Scientist: The target is the ribonuclease E inhibitor RraB from unclassified Nocardioides.

Target sequence: MPIERPRPPQRPFDTGHAGDDEQLTQMSEQRHLVTPRRWTHFLFFPDEAVAHAVGAERGVEWQIDVLATPDSSGWTLQLTRDAVQVSALAVKQARADFTVLAQSRGGEYDGWRAWL

Starting minibinder: MTDKEKFKLILKAFEILFAKGKISKKEAEQEANELRQMFNTSDNPDRKKMLTKIFLEKVLEYAARQ

Predicted starting complex, target first:
């Protein structure tokens, strides 16, 4: 078996969001924060045209998908980037940026997933 | 049953599907991690409810495999 460095003492993540902190802790314990990953963010808008317009503003950096919600209450904008190092800082910055972006257009930030 | 309680049962259901040979260990881990990430990072109760419905349907589809 290869020699591994001792696992550092666990510290709580402190992004300012309890759910993000919980998820980062679980991913860290599973060693899922070590490698770059495909990373998707979810933004909700009541209006399809708004979802597309917001997506177009970010389309240089992000792959854009706009999907109707299954209950027809609105539209989910998915913003995806490949090869992202998911970290507490990156998660905190993305939540702040996308929350402001979504709220400025009558929407809301609905979270993220990192592809395993 | 609350959405949080449904979420926990769905995670358990993926473990059971693996134990029954309906899905691989990797599939079970991928589904559970996807659900956990999306559920934990959302502040929207309607989205959390929608996620439990979507992932329960996935459990039922896997359970129906021949």
């Amino acid at each position: 078996m290869p020699i591994e460095r001792p696992r550092p003492p666990q510290r709580p993540f402190d992004t300012g969001h309890a759910g993000d902190d919980e998820q980062l802790t679980q991913m860290s314990e599973q060693r899922h924060l070590v490698t770059p990953r495909r990373w998707t963010h979810f933004l909700f808008f009541p209006d399809e045209a708004v979802a597309h317009a917001v997506g177009a503003e970010r389309g240089v950096e992000w792959q854009i998908d706009v999907l109707a919600t299954p209950d027809s209450s609105g539209w989910t904008l998915q913003l995806t980037r490949d090869a992202v190092q998911v970290s507490a800082l990156a998660v905190k910055q993305a939540r702040a940026d996308f929350t402001v972006l979504a709220q400025s257009r009558g929407g809301e930030y609905d979270g993220w997933r990192a592809w395993l | 049953m609350t959405d949080k309680e449904k979420f926990k049962l769905i995670l358990k259901a993926f473990e059971i599907l693996f134990a029954k040979g309906k899905i691989s260990k990797k599939e079970a881990e991928q589904e559970a991690n996807e659900l956990r990430q999306m559920f934990n990072t959302s502040d929207n109760p309607d989205r959390k409810k929608m996620l439990t419905k979507i992932f329960l349907e996935k459990v039922l589809e896997y359970a129906a495999r021949q």

Colleague: Every structure and change in binding here is predicted, not measured.

Scientist: The first round makes the binder replacements E34R, Q37M and N40H. What do the original residues touch?

Colleague: All sit in helix 2. Glu34 forms a salt bridge with target Arg113, Gln37 hydrogen-bonds to the backbone of target Ala114, and Asn40 to target Gln23. Computed binding goes down sharply, with no reliable pose. Charge repulsion and lost hydrogen bonds may both contribute.

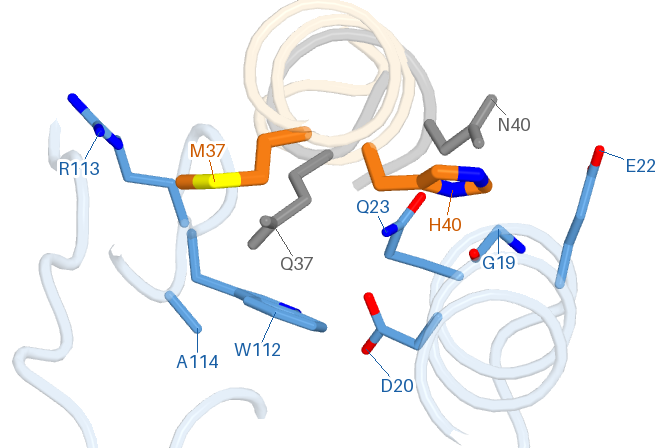
Q37M and N40H overlaid on the earlier pose near target Gln23 and Arg113, with old side chains gray, new ones orange and target residues blue. Only one of the repeated predictions is pictured each time, with dashes for its possible hydrogen bonds; the text follows the consensus of the predictions, so the two can differ.

Scientist: What about E34Q, Q37R and R47K?

Colleague: Besides those helix 2 sites, this changes Arg47 in helix 3, which lies against target Phe42 and bonds to the backbone of target Asp110. The set is predicted to be strongly deleterious, and docking becomes uncertain. Lysine keeps the charge but may not reproduce arginine's hydrogen bonds.

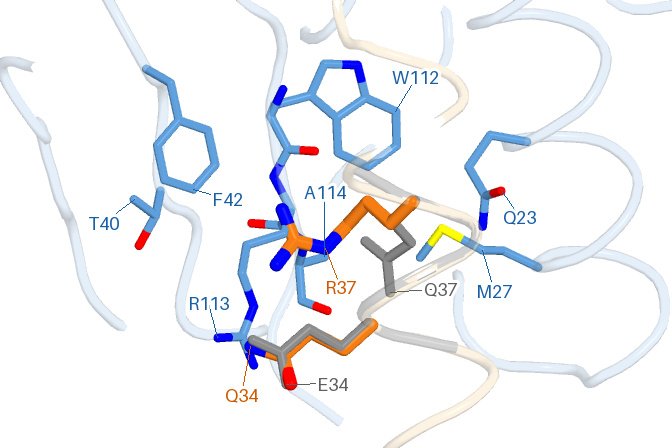
Q37R and E34Q overlaid on the earlier pose near target Trp112 and Arg113.

Scientist: And R36K with T41V?

Colleague: In helix 2, Arg36 bonds to target Gln26, while Thr41 nestles against target Gly111 and Trp112, bonding to the latter's backbone. Computed binding goes far down, leaving no dependable pose. Valine has threonine's shape without its hydroxyl, a plausible cause.

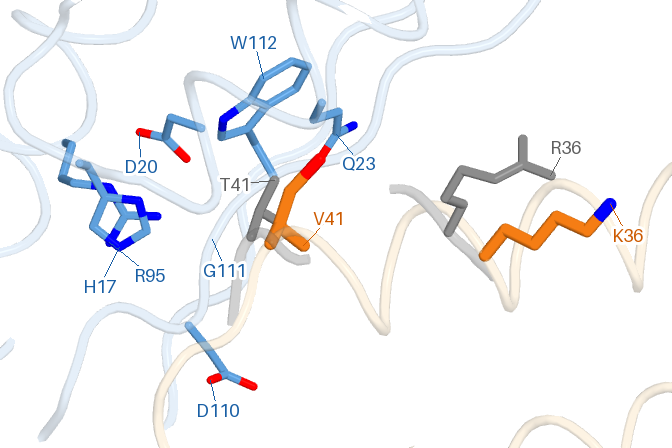
T41V and R36K, with target Gln23, Arg95 and Trp112.

Scientist: Next, E34Q, N44E and I54E?

Colleague: Glu34 pairs with target Arg113, loop residue Asn44 bonds to target Glu108, and Ile54 in helix 3 grazes target Pro70. The round is predicted to be highly deleterious. The pose is unresolved, but a new acid beside Glu108 could be repelled.

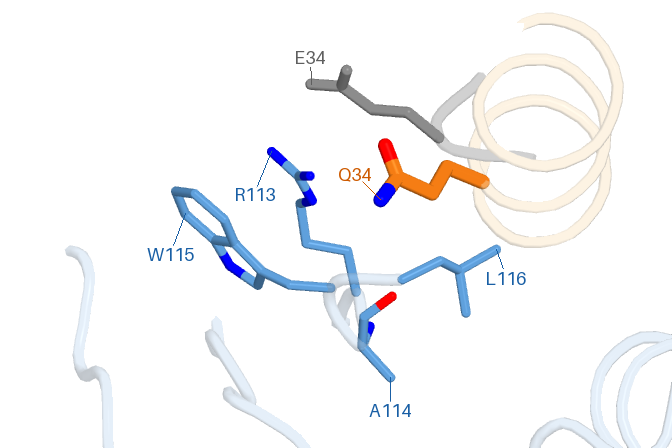
E34Q overlaid on the earlier pose near target Arg113.

Scientist: How do E34K, N40F and R47N fare?

Colleague: The old residues meet target Arg113, Gln23 and Asp110, respectively. Computed binding goes down steeply, and the binder has no clear placement. Three polar interactions are at risk together, so none can be singled out.

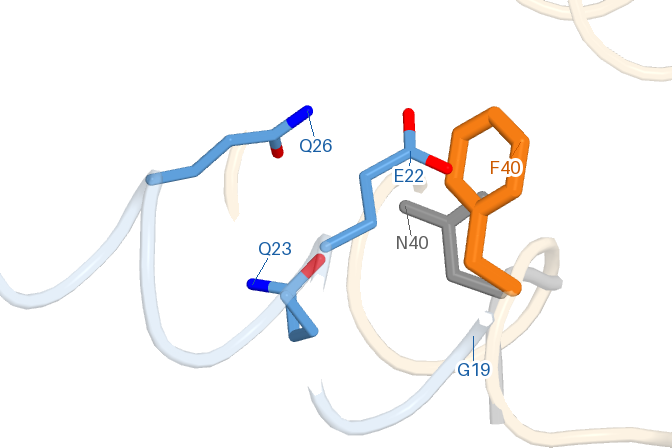
N40F overlaid on the earlier pose near target Glu22 and Gln23.

Scientist: Take E34R, M38Y and I54V.

Colleague: Glu34 and Ile54 adjoin target Arg113 and Pro70, and Met38 in helix 2 rests on target Phe42 and Arg113. This is predicted to be very deleterious. Val54 reaches Pro70, but Tyr38 makes no lasting contact and Arg34 sits near Arg113. Repulsion and lost packing probably cost most.

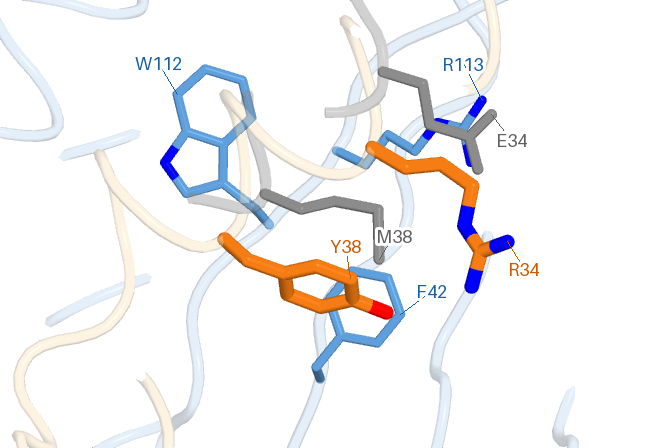
M38Y and E34R, with target Phe42 and Arg113.

Scientist: What happens with Q37F and T52V?

Colleague: Gln37 touches target Gln23, Arg113 and Ala114, while Thr52 in helix 3 has no regular target contact. Computed binding goes up, and this becomes the current lead. Phe37 trades a hydrogen bond for wider packing, adding target Met27, Trp112 and Leu116. Covering that nonpolar patch may help, though Val52, still off the interface, could contribute.

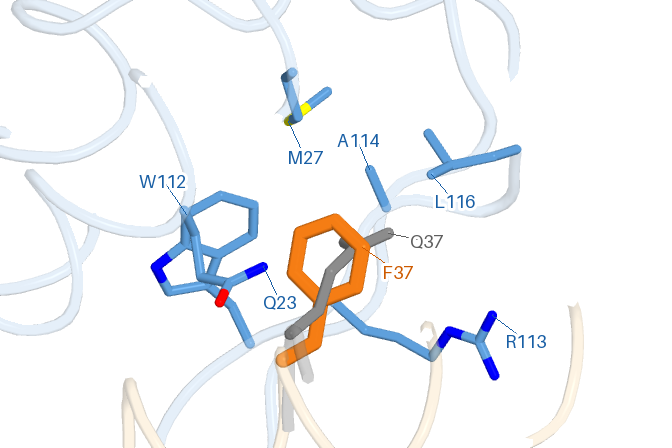
Q37F, with target Met27, Trp112 and Leu116.

Scientist: From that lead, F37S and R47V?

Colleague: Phe37 covers that patch, and Arg47 now forms salt bridges with target Glu108 and Asp110. Computed binding goes down heavily, with no trustworthy pose. Valine cannot pair with those acids, which may be the problem.

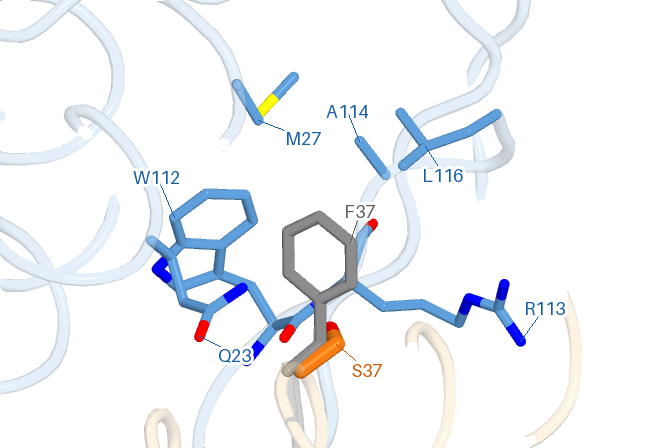
F37S overlaid on the earlier pose near target Met27 and Trp112.

Scientist: What of F37M, T41V and I54M?

Colleague: Phe37 and Thr41 both contact target Trp112, and Ile54 rests on target Pro70. The combination is predicted to be strongly deleterious. Met37 loses target Met27, Met54 leaves Pro70, and Val41 keeps its packing but loses the bond to Trp112's backbone. The missing hydroxyl is again a suspect.

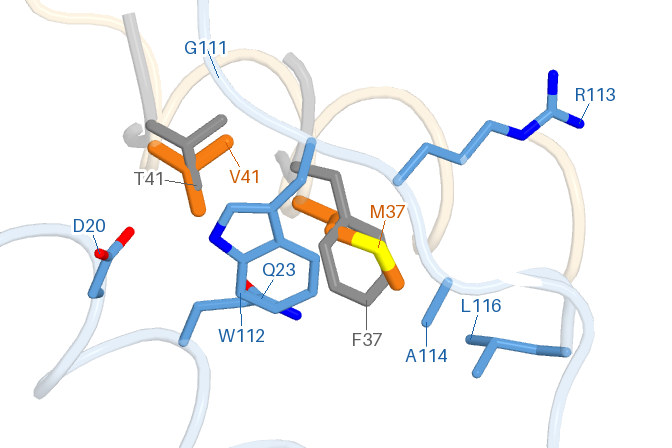
T41V and F37M, with target Gln23, Gly111 and Trp112.

Scientist: Then F37M, N44D and R47K?

Colleague: Phe37 covers the nonpolar patch, while Asn44 and Arg47 both engage target Glu108. Computed binding goes down greatly, and no convincing pose emerges. Aspartate would add negative charge beside the target's acids, which lysine may grip less well than arginine.

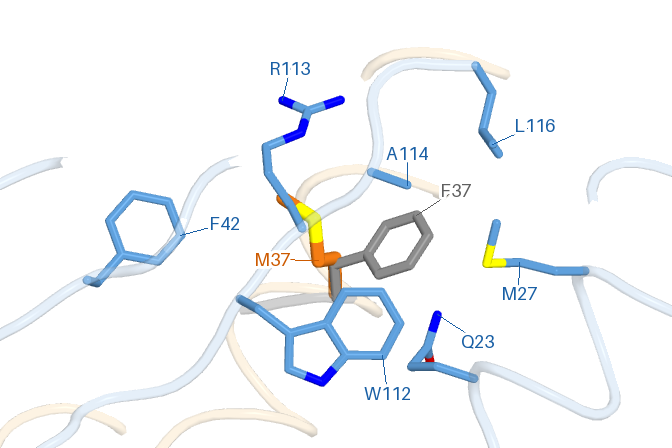
F37M overlaid on the earlier pose near target Met27 and Trp112.

Scientist: Consider R47M with M50N.

Colleague: Arg47 pairs with those acids, and Met50, also in helix 3, leans on target Pro70 and Asp71. The pair is predicted to be severely deleterious. Placement is uncertain, but losing both a charge and a nonpolar contact could loosen this helix's hold.

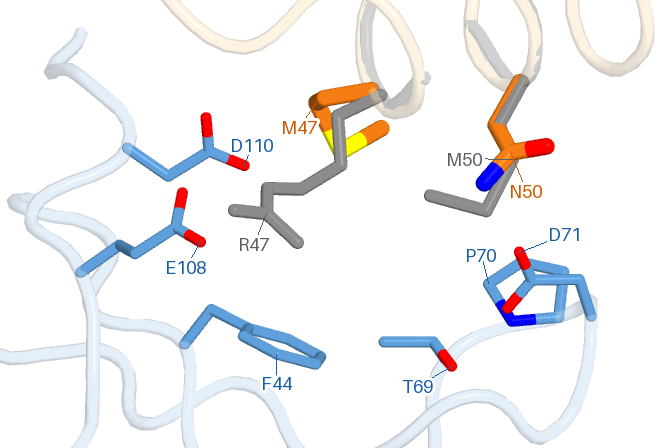
R47M and M50N overlaid on the earlier pose near target Pro70, Glu108 and Asp110.

Scientist: And R36D with F37S?

Colleague: Arg36 now only skims target Gln23 and Gln26, while Phe37 packs broadly. This is predicted to be about neutral, so the current lead stays. Asp36 remains peripheral, and Ser37 bonds to target Gln23 and the backbone of target Trp112, perhaps offsetting the lost ring. That points to R47V as the likelier problem in the earlier serine round.

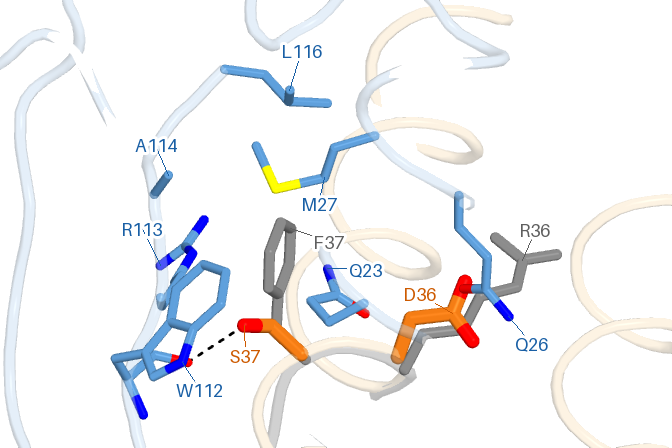
F37S and R36D, with target Gln23, Gln26 and Trp112.

Scientist: What do T41M and D43L do?

Colleague: Thr41 bonds to target Trp112, and loop residue Asp43 bonds to target His17 and forms a salt bridge with target Arg95. Computed binding goes far down, without a credible pose. Neither nonpolar side chain can supply those interactions, which likely matters.

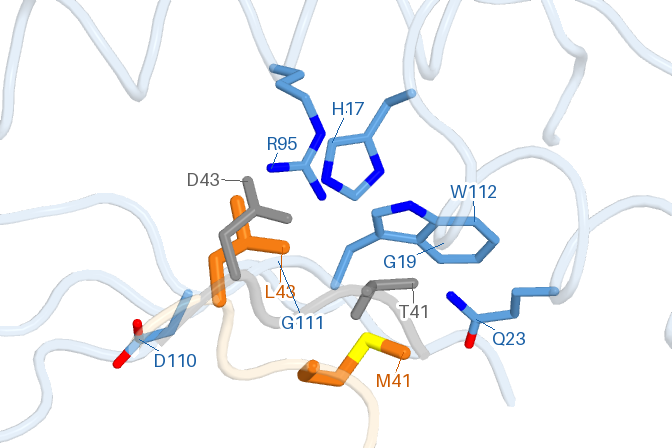
T41M and D43L, with target His17, Arg95 and Trp112.

Scientist: How about R36N, N40S and S42A?

Colleague: Arg36 is marginal, Asn40 bonds to target Gln23, and loop residue Ser42 to target Asp110. The round is predicted to be deeply deleterious, and the pose is in doubt. Serine may fall short of Gln23, and alanine has no hydroxyl to offer.

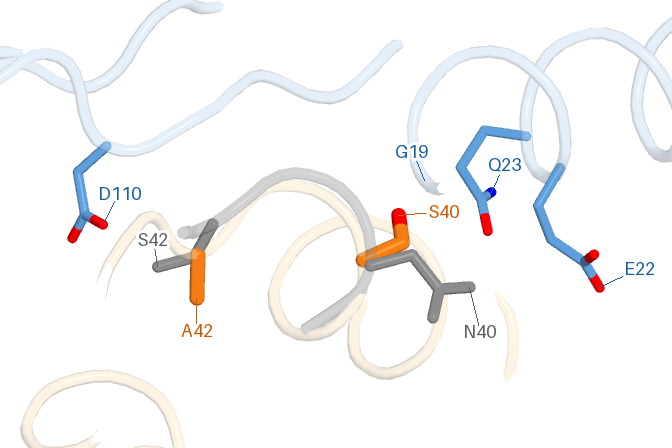
N40S and S42A overlaid on the earlier pose near target Gln23 and Asp110.

Scientist: Suppose T41S and R47N?

Colleague: Thr41 sits against target Gly111 and Trp112, and Arg47 reaches the target's acids. Computed binding goes down sharply, with docking unresolved. Serine keeps the hydroxyl but drops a methyl, and asparagine is short and uncharged. Either could be responsible.

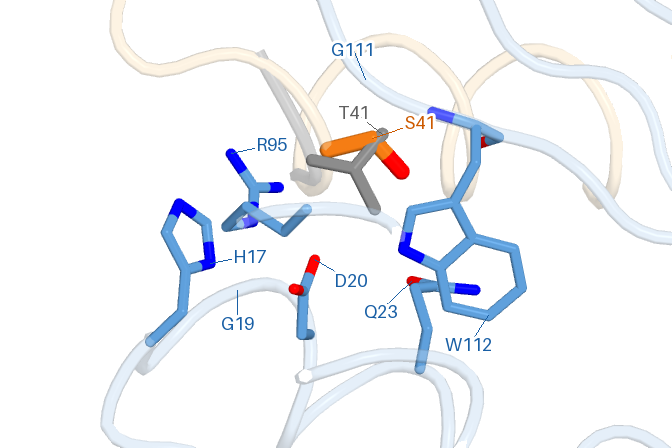
T41S overlaid on the earlier pose near target Gly111 and Trp112.

Scientist: What about E34R, F37Y and T41F?

Colleague: Glu34 now just brushes target Arg113, while Phe37 and Thr41 contact target Trp112. This is predicted to be highly deleterious, with no reliable placement. A ring may not fit threonine's site, and Arg34 again risks repulsion.

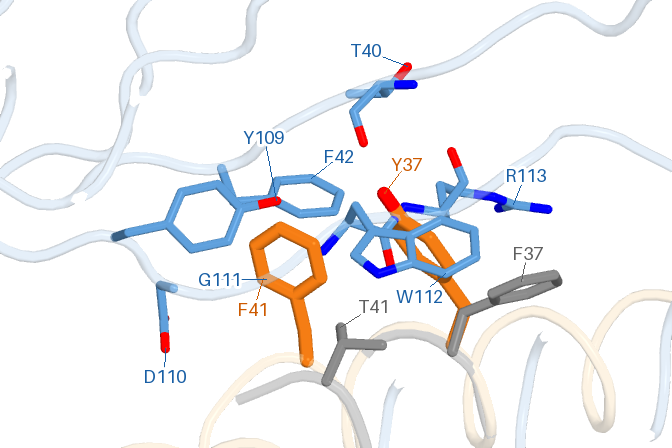
T41F and F37Y overlaid on the earlier pose near target Gly111 and Trp112.

Scientist: And Q30E, E34A and F37G?

Colleague: Binder Gln30 in helix 2 has no persistent target contact, Glu34 grazes target Arg113, and Phe37 covers the nonpolar patch. The round is predicted to be beneficial and becomes the current lead. The new residues hardly touch the target, but Asn33 gains a bond to the backbone of target Ala114, and Arg36 and Met38 pack against target Gln26 and Arg113. Smaller side chains may let the helix settle differently, though no single replacement can be credited.

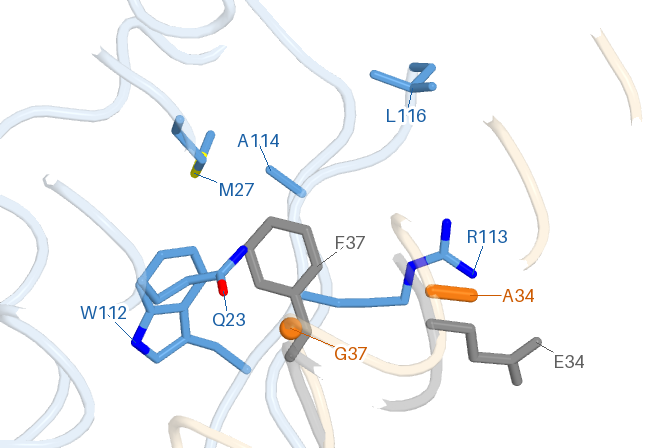
F37G and E34A, with target Gln23, Trp112 and Arg113.

Scientist: From there, R36W and M50I?

Colleague: Arg36 lies against target Gln26, and Met50 against target Pro70. Computed binding goes down a long way. Trp36 adds target Glu22 and Ile50 adds target Asp71, while Arg47 swaps its packing on target Phe42 and its backbone bond for a salt bridge with target Asp110. These contacts do not readily explain the drop.

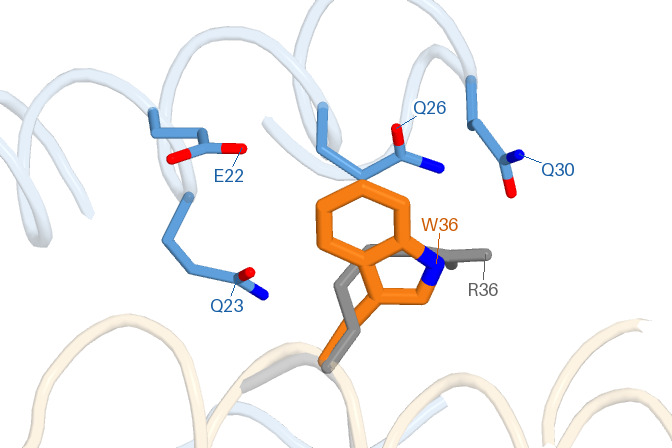
R36W, with target Glu22 and Gln26.

Scientist: Which design is best overall?

Colleague: The one carrying Q30E, E34A, Q37G and T52V. Its predicted binding is far above the start's, with a confidently modelled interface.

Final sequence: MTDKEKFKLILKAFEILFAKGKISKKEAEEEANALRGMFNTSDNPDRKKMLVKIFLEKVLEYAARQ

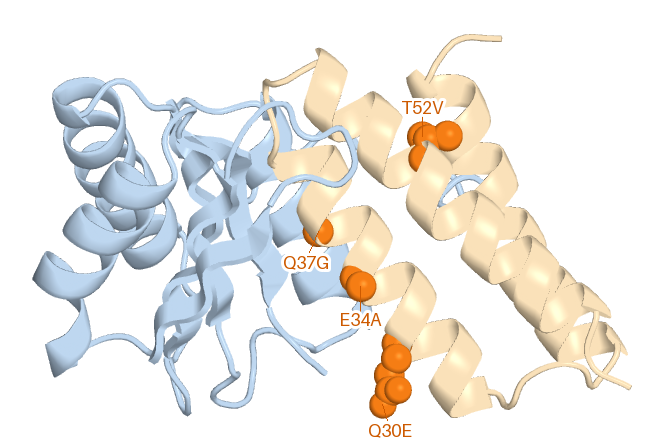
The final complex, with the target pale blue, the binder pale orange and side chains that differ from the start as orange spheres.

Scientist: So what does this target want from a binder?

Colleague: The predictions favor a small hydroxyl-bearing threonine at binder position 41, against target Gly111 and Trp112, and a long, positive arginine at 47, by target Asp110. Every round replacing either lowers computed binding, though always alongside other replacements. They also favor keeping Asp43 for target His17 and Arg95, the amides of Asn33 and Asn40 for target Ala114 and Gln23, and flexible, nonpolar Met38 and Met50 for target Phe42 and Pro70.

Position 37 is more adaptable, accepting phenylalanine, serine or glycine in suitable company, and the salt bridge at 34 appears dispensable. The predictions argue against positive charge at 34, beside target Arg113, acids at 44, beside target Glu108, and aromatic rings at 38, 40 or 41.